Designing a minibinder against NirD

The binder covers a patch of strands and adjoining helices on NirD, the small subunit of an Actinomycetes nitrite reductase. This surface offers exposed backbone, hydrophobic side chains and charged arginines.

Target sequence: MTPVCPLDRLVPERGVAVLVGGHQVALFRVTDPATGEDRVHAVSHLDPFSGAHVMARGIVGSSGERVTVASPMYKQVFDLATGACLTEPDVRLPVWPTRILEGLVHVADRPAEQPVDPSLDPSAALAAATP

Starting binder, 72 residues: PRRPLKGFPGVEYEKIGNRLFIYMENSDGTPMIASASIKSPNFKEKMKRAILLVAPFYSEEEAEKALKEVLQ

All structures and binding changes described here come from computation, not experiment. Each round alters the current lead, initially the starting binder, and is judged against it. Residues belong to the binder unless marked as the target's.

1. I16 in the first strand grazes target P6 and L104, while helical L53 rests on target L19. Will I16T with L53I let the binder engage more strongly? Result: No, far less strongly, by prediction. T16 loses contact and I53 only brushes target L19 and Q24. Reduced hydrophobic packing at either site could be responsible.

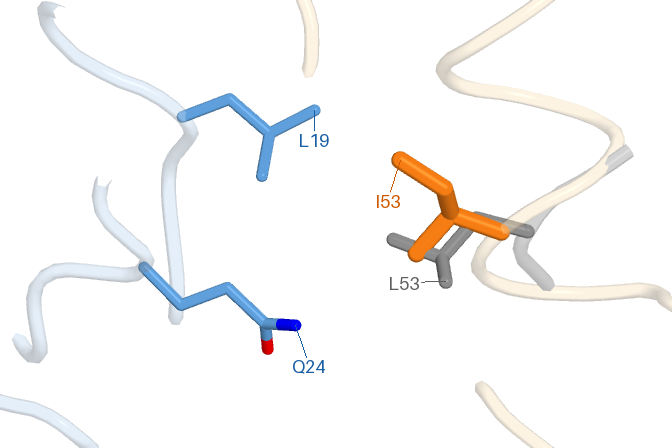
L53I beside target L19 and Q24, with the old side chain gray, the new one orange and target residues blue. The close-ups each come from a single predicted structure, whose polar contacts are dashed; the text goes by what most predictions agree on, which may be fewer bonds.

2. I33 in the third strand lies against target C5 and V16 and forms backbone hydrogen bonds with target A17 and L19. Is I33L positive, negative or null for affinity? Result: Strongly negative, as modelled. Those contacts persist and T30 gains target R57, so contacts do not explain the loss. Isoleucine's shape and strand preference may matter.

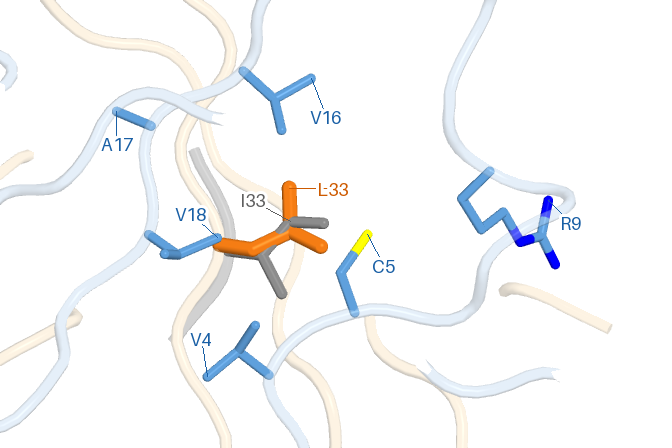
I33L among target C5, V16 and A17.

3. Loop residue N42 makes no lasting target contact. In what direction, if any, would N42S move binding? Result: Upward, by prediction, and N42S joins the current lead. Serine also stays clear of the target, leaving the gain unexplained.

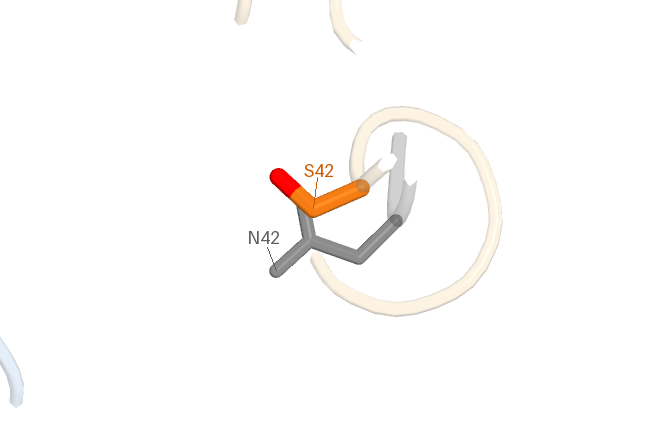
N42S, with no target residue close enough to draw.

4. E14 skims target P6, and I33 sits against target C5 and V16. Up, down or flat: binding after E14L and I33N? Result: Predicted to be sharply down. No reliable bound arrangement emerges. Polar asparagine in a hydrophobic site is a plausible cause, though E14L may contribute.

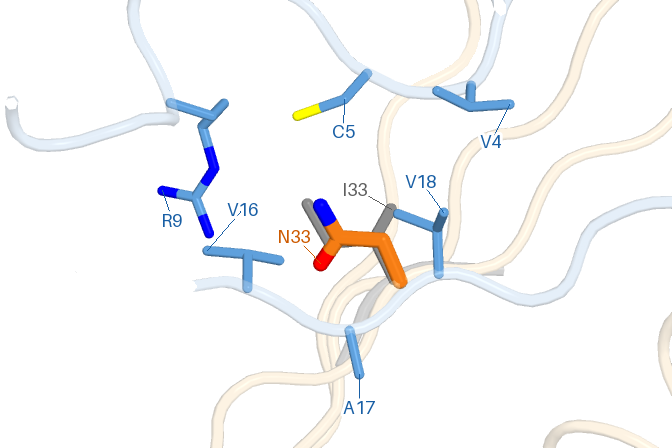
I33N with target C5, V16 and A17.

5. Helical A50 lightly contacts target L19. Would A50L make the binder better? Result: Probably not; it looks far worse in the model. L50 presses against target L19, but L53 loses its packing there, as does D28 against target R57. The added bulk may unsettle neighbouring contacts.

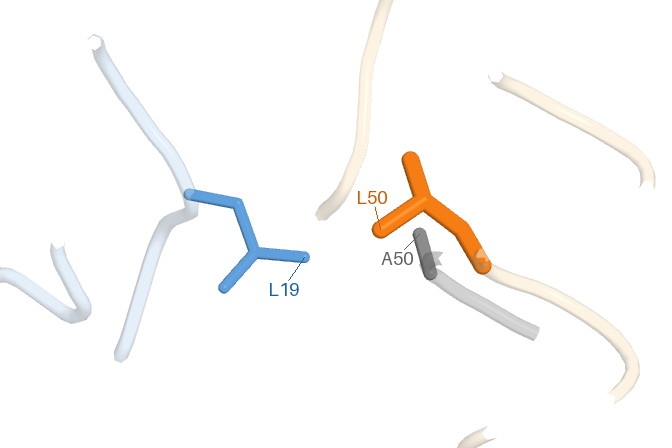
A50L beside target L19.

6. R2 meets target R9, Y23 target P6 and R9, and M32 target A17 and Q24; T30 grazes target A17, H45, A56 and R57. Say we introduce R2E, Y23Q, T30K and M32W: gain, loss or no real change? Result: A large predicted loss. The binder cannot be placed reliably. Bulky tryptophan, or lysine near target R57, might interfere, but neither is tested alone.

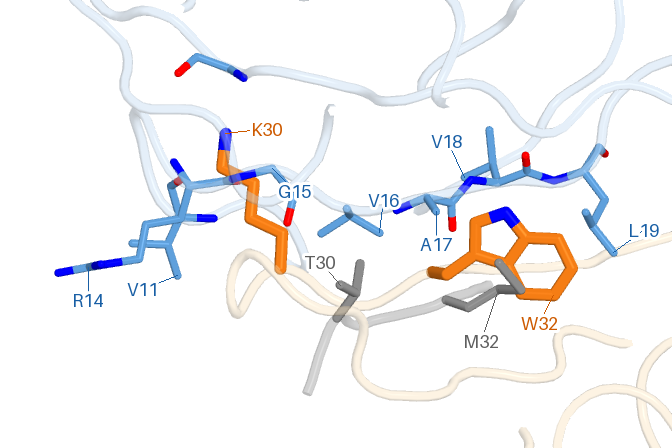
M32W and T30K overlaid on the earlier pose, near target V16, A17 and L19.

7. R2 lies against target R9, while I16 brushes target P6 and L104, N26 target H45, and A50 target L19. Will R2S, I16K, N26H and A50L strengthen engagement? Result: No, it is predicted to weaken. K16 and L50 settle against target P6 and L19 respectively, S2 only skims target R9, and H26 loses contact. D28's packing against target R57 and I33's backbone bond to target L19 disappear. Round 5 makes A50L a suspect.

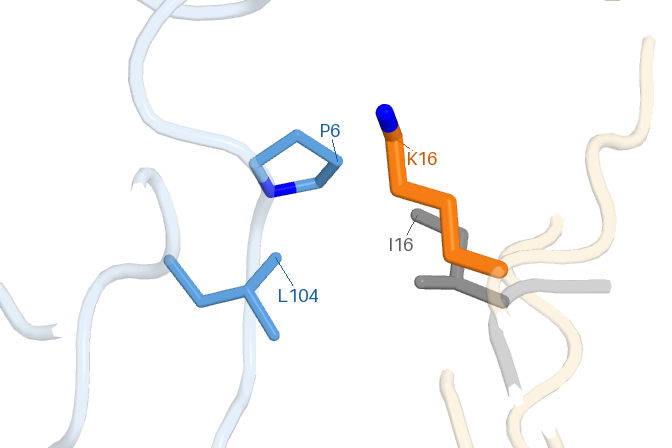
I16K near target P6 and L104.

8. Y23 contacts target P6 and R9, M32 contacts target A17 and Q24, and loop residues S27 and K39 have no steady partner. How do Y23F, S27A, M32L and K39E rate for affinity: positive, negative or null? Result: Null, most likely, as computed. F23 keeps the same partners, suggesting the hydroxyl is dispensable. L32 spans target A17, V18 and L19, and A34 reaches target L19, yet the current lead stands.

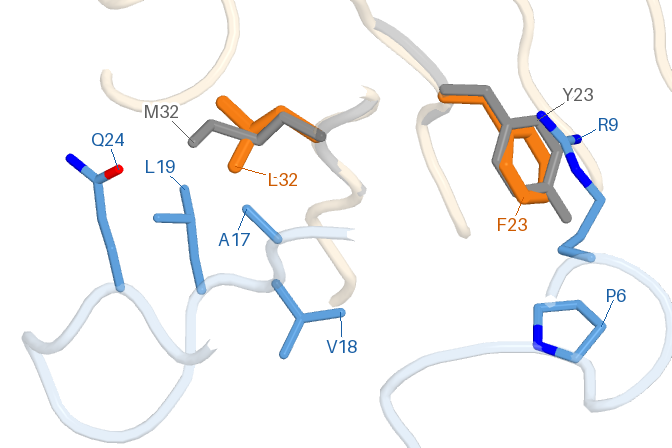
M32L and Y23F with target P6, R9, A17, V18 and L19.

9. N26 in the second strand grazes target H45; helical K68 has no lasting contact. Which way, if any, would N26F and K68E move binding? Result: Upward in the prediction, and both are kept. F26 brushes target A17 and Q24, M32 gains target L19 and L53 gains target Q24, although I33 loses its backbone bond to target L19. Better packing may help, but a charge effect from the noncontacting E68 remains possible.

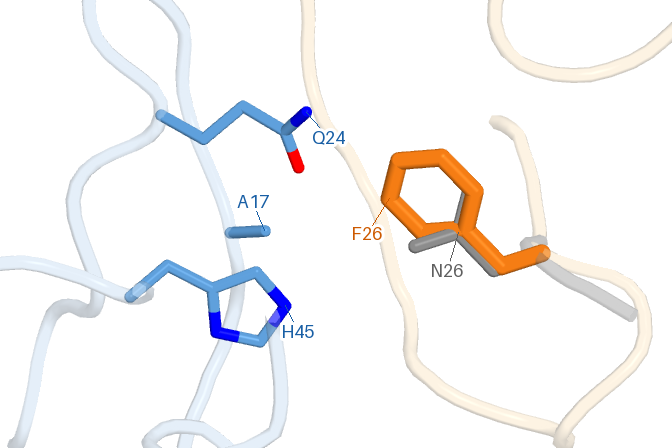
N26F near target A17, Q24 and H45.

10. F21 in the second strand covers target V4, C5 and P6. Is binding up, down or flat after F21Y? Result: Flat, as modelled, so F21 stays. Tyrosine covers the same residues, suggesting the ring does the work.

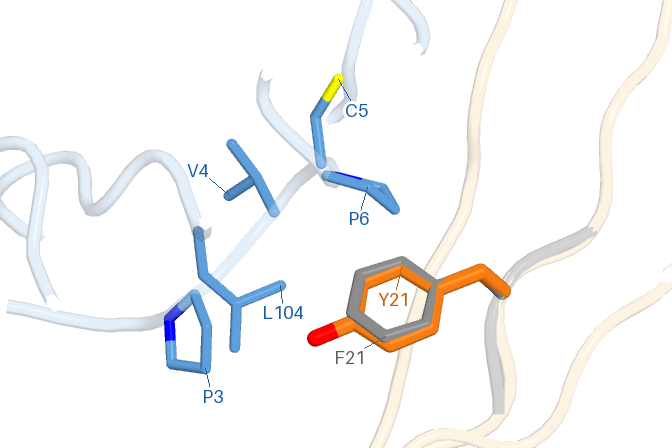
F21Y against target V4, C5 and P6.

11. R19 rests on target P3 and hydrogen-bonds to its backbone, and F21 covers target V4 to P6. F26 skims target A17 and Q24, and A50 target L19. Would R19K, F21Y, F26V and A50V improve the binder? Result: Probably not; the prediction is much worse. Y21 and V50 preserve their contacts, K19 keeps only the hydrogen bond, and V26 loses touch. M32, S35 and L53 also shed contacts. Since F21Y alone is neutral, the other substitutions are likelier causes.

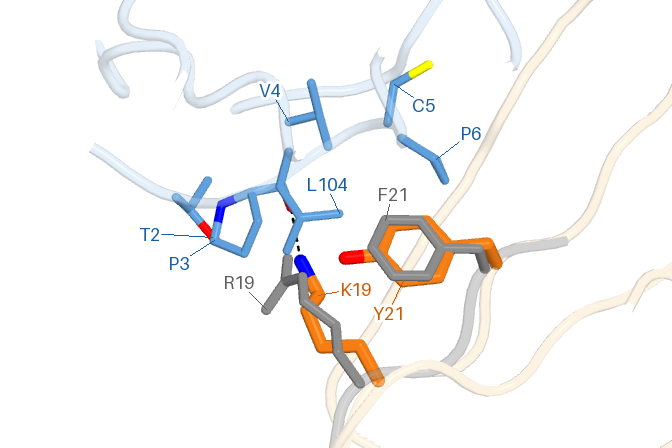
F21Y and R19K beside target P3, V4, C5 and P6.

12. I16 meets target P6, R19 target P3, and F21 target V4 to P6, while F26 grazes target A17 and Q24. Suppose we build in I16V, R19D, F21P and F26Y: gain, loss or no real change? Result: A large computed loss. D19 loses the hydrogen bond and P21 merely brushes target V4. New contacts, including a hydrogen bond from Y26 to target Q24, do not compensate. Proline removes the aromatic ring and may distort the strand.

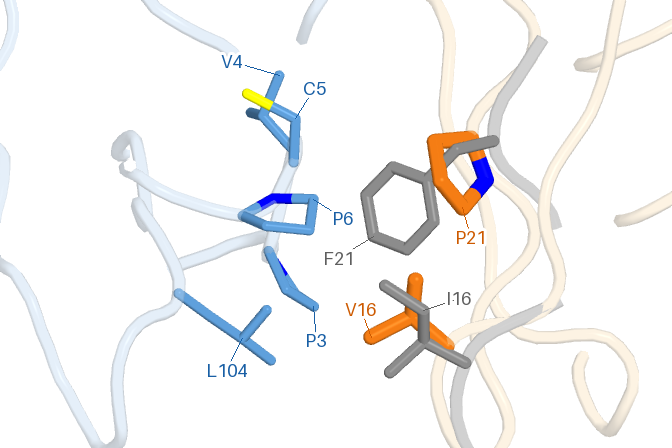
F21P and I16V near target V4, P6 and L104.

13. Y23 leans on target R9; loop residue F57 has no steady partner. Will Y23F and F57D let the binder hold more strongly? Result: No, about as strongly, by prediction, and neither is kept. F23 adds target P6 while D57 stays unengaged, apparently changing little overall.

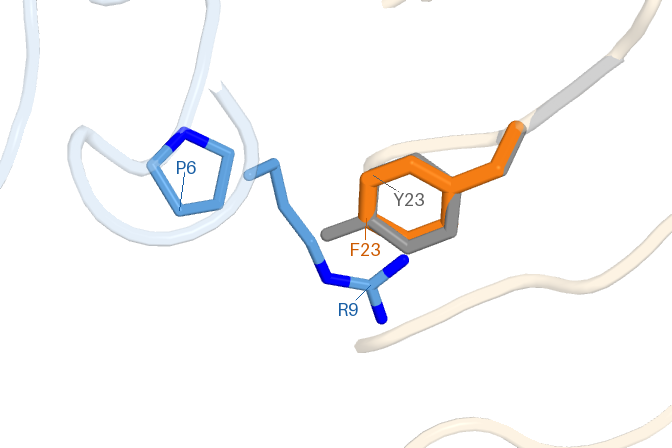
Y23F beside target P6 and R9.

14. R2 lies against the likewise positive target R9, which Y23 also touches. M32 meets target A17 and L19, and helical V70 makes no lasting contact. Are R2T, Y23F, M32L and V70A together positive, negative or null for affinity? Result: Positive, as predicted, and all are carried forward. T2 only grazes target R9, F23 adds target P6 and L32 adds target V18, while L53 loses target Q24. Y23F and M32L appear in earlier neutral combinations, so relief of charge repulsion is plausible, though no substitution is isolated, including the noncontacting V70A.

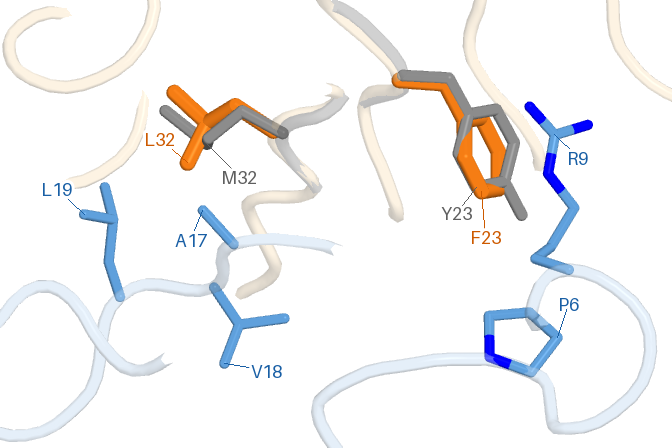
M32L and Y23F among target P6, R9, A17, V18 and L19.

15. I33 nestles against target C5, R9 and V16, and A50 skims target L19. In what direction, if any, would I33L and A50E shift binding? Result: Steeply downward, in the model. L33 loses target R9, while E50 and L53 both contact target L19. I33L is harmful alone in round 2, and a charge beside the target's leucine may add a penalty.

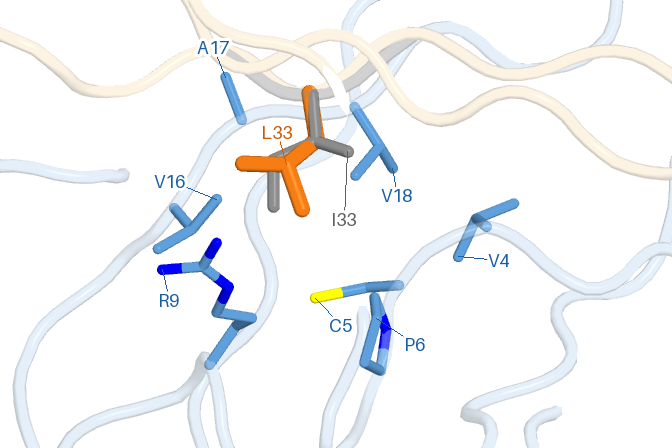
I33L with target C5, R9 and V16.

16. A50 still only brushes target L19. Up, down or flat: binding after A50L in this current lead? Result: Far down, by prediction. L50 lodges against target L19 and I16 gains target P6. These added contacts do not explain the drop, but the site may lack room for leucine.

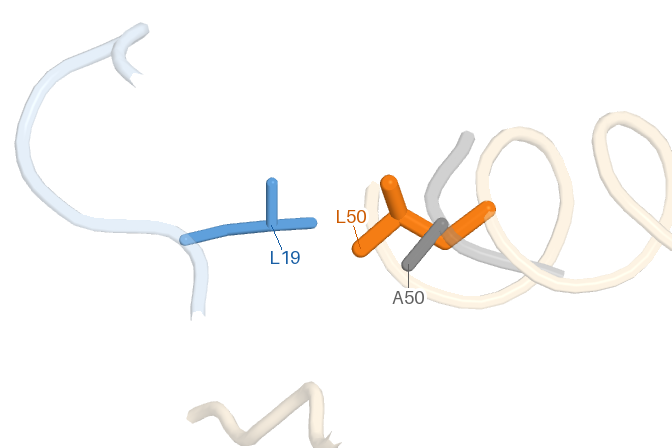
A50L next to target L19.

17. F21 covers target V4 to P6, D28 forms a salt bridge with target R57, I33 meets target C5, R9 and V16, and S35 hydrogen-bonds to the backbone of target P3. Would F21I, D28E, I33A and S35W make a better binder? Result: Probably not; it is predicted to be far worse. No dependable pose is found, perhaps because several anchors change at once.

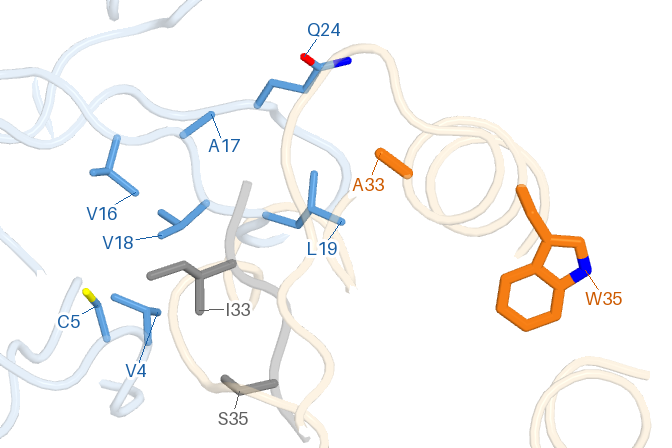
I33A and S35W overlaid on the earlier pose, near target V4, C5, V16 and L19.

The best design comes from round 14 and is predicted to bind far better than the start, with a confidently modelled interface. It carries R2T, Y23F, N26F, M32L, N42S, K68E and V70A.

Final sequence: PTRPLKGFPGVEYEKIGNRLFIFMEFSDGTPLIASASIKSPSFKEKMKRAILLVAPFYSEEEAEKALEEALQ

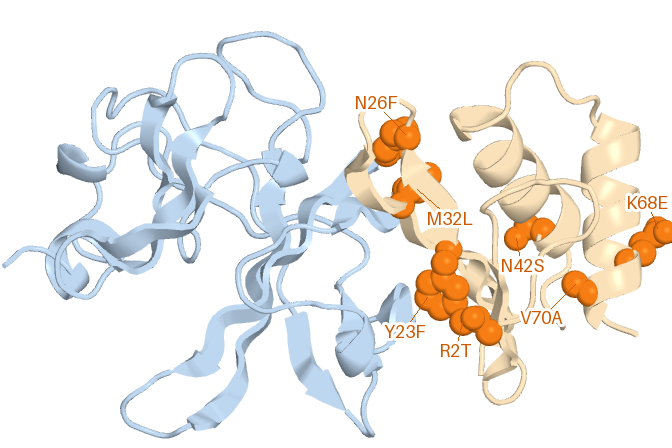
The final complex, with the target pale blue, the binder pale orange and side chains that differ from the start as orange spheres.

The predictions favor a binder strand that pairs with the backbone of target A17 through P31 and I33. Isoleucine suits position 33, against target C5, R9 and V16, and a hydrophobic residue such as leucine at 32 covers target A17 to L19. An aromatic ring, phenylalanine or tyrosine, fits at 21 over target V4 to P6 and at 23 beside target R9. The best design also retains hydrogen bonds from R19 and S35 to target P3, and D28's salt bridge to target R57.

A neutral residue at 2 and phenylalanine at 26 are favored only as parts of combinations, while serine at 42 helps without an evident contact. The predictions argue against replacing I33, even with leucine, against enlarging A50 and, less directly, against proline at 21. Extra contact alone does not ensure better predicted binding.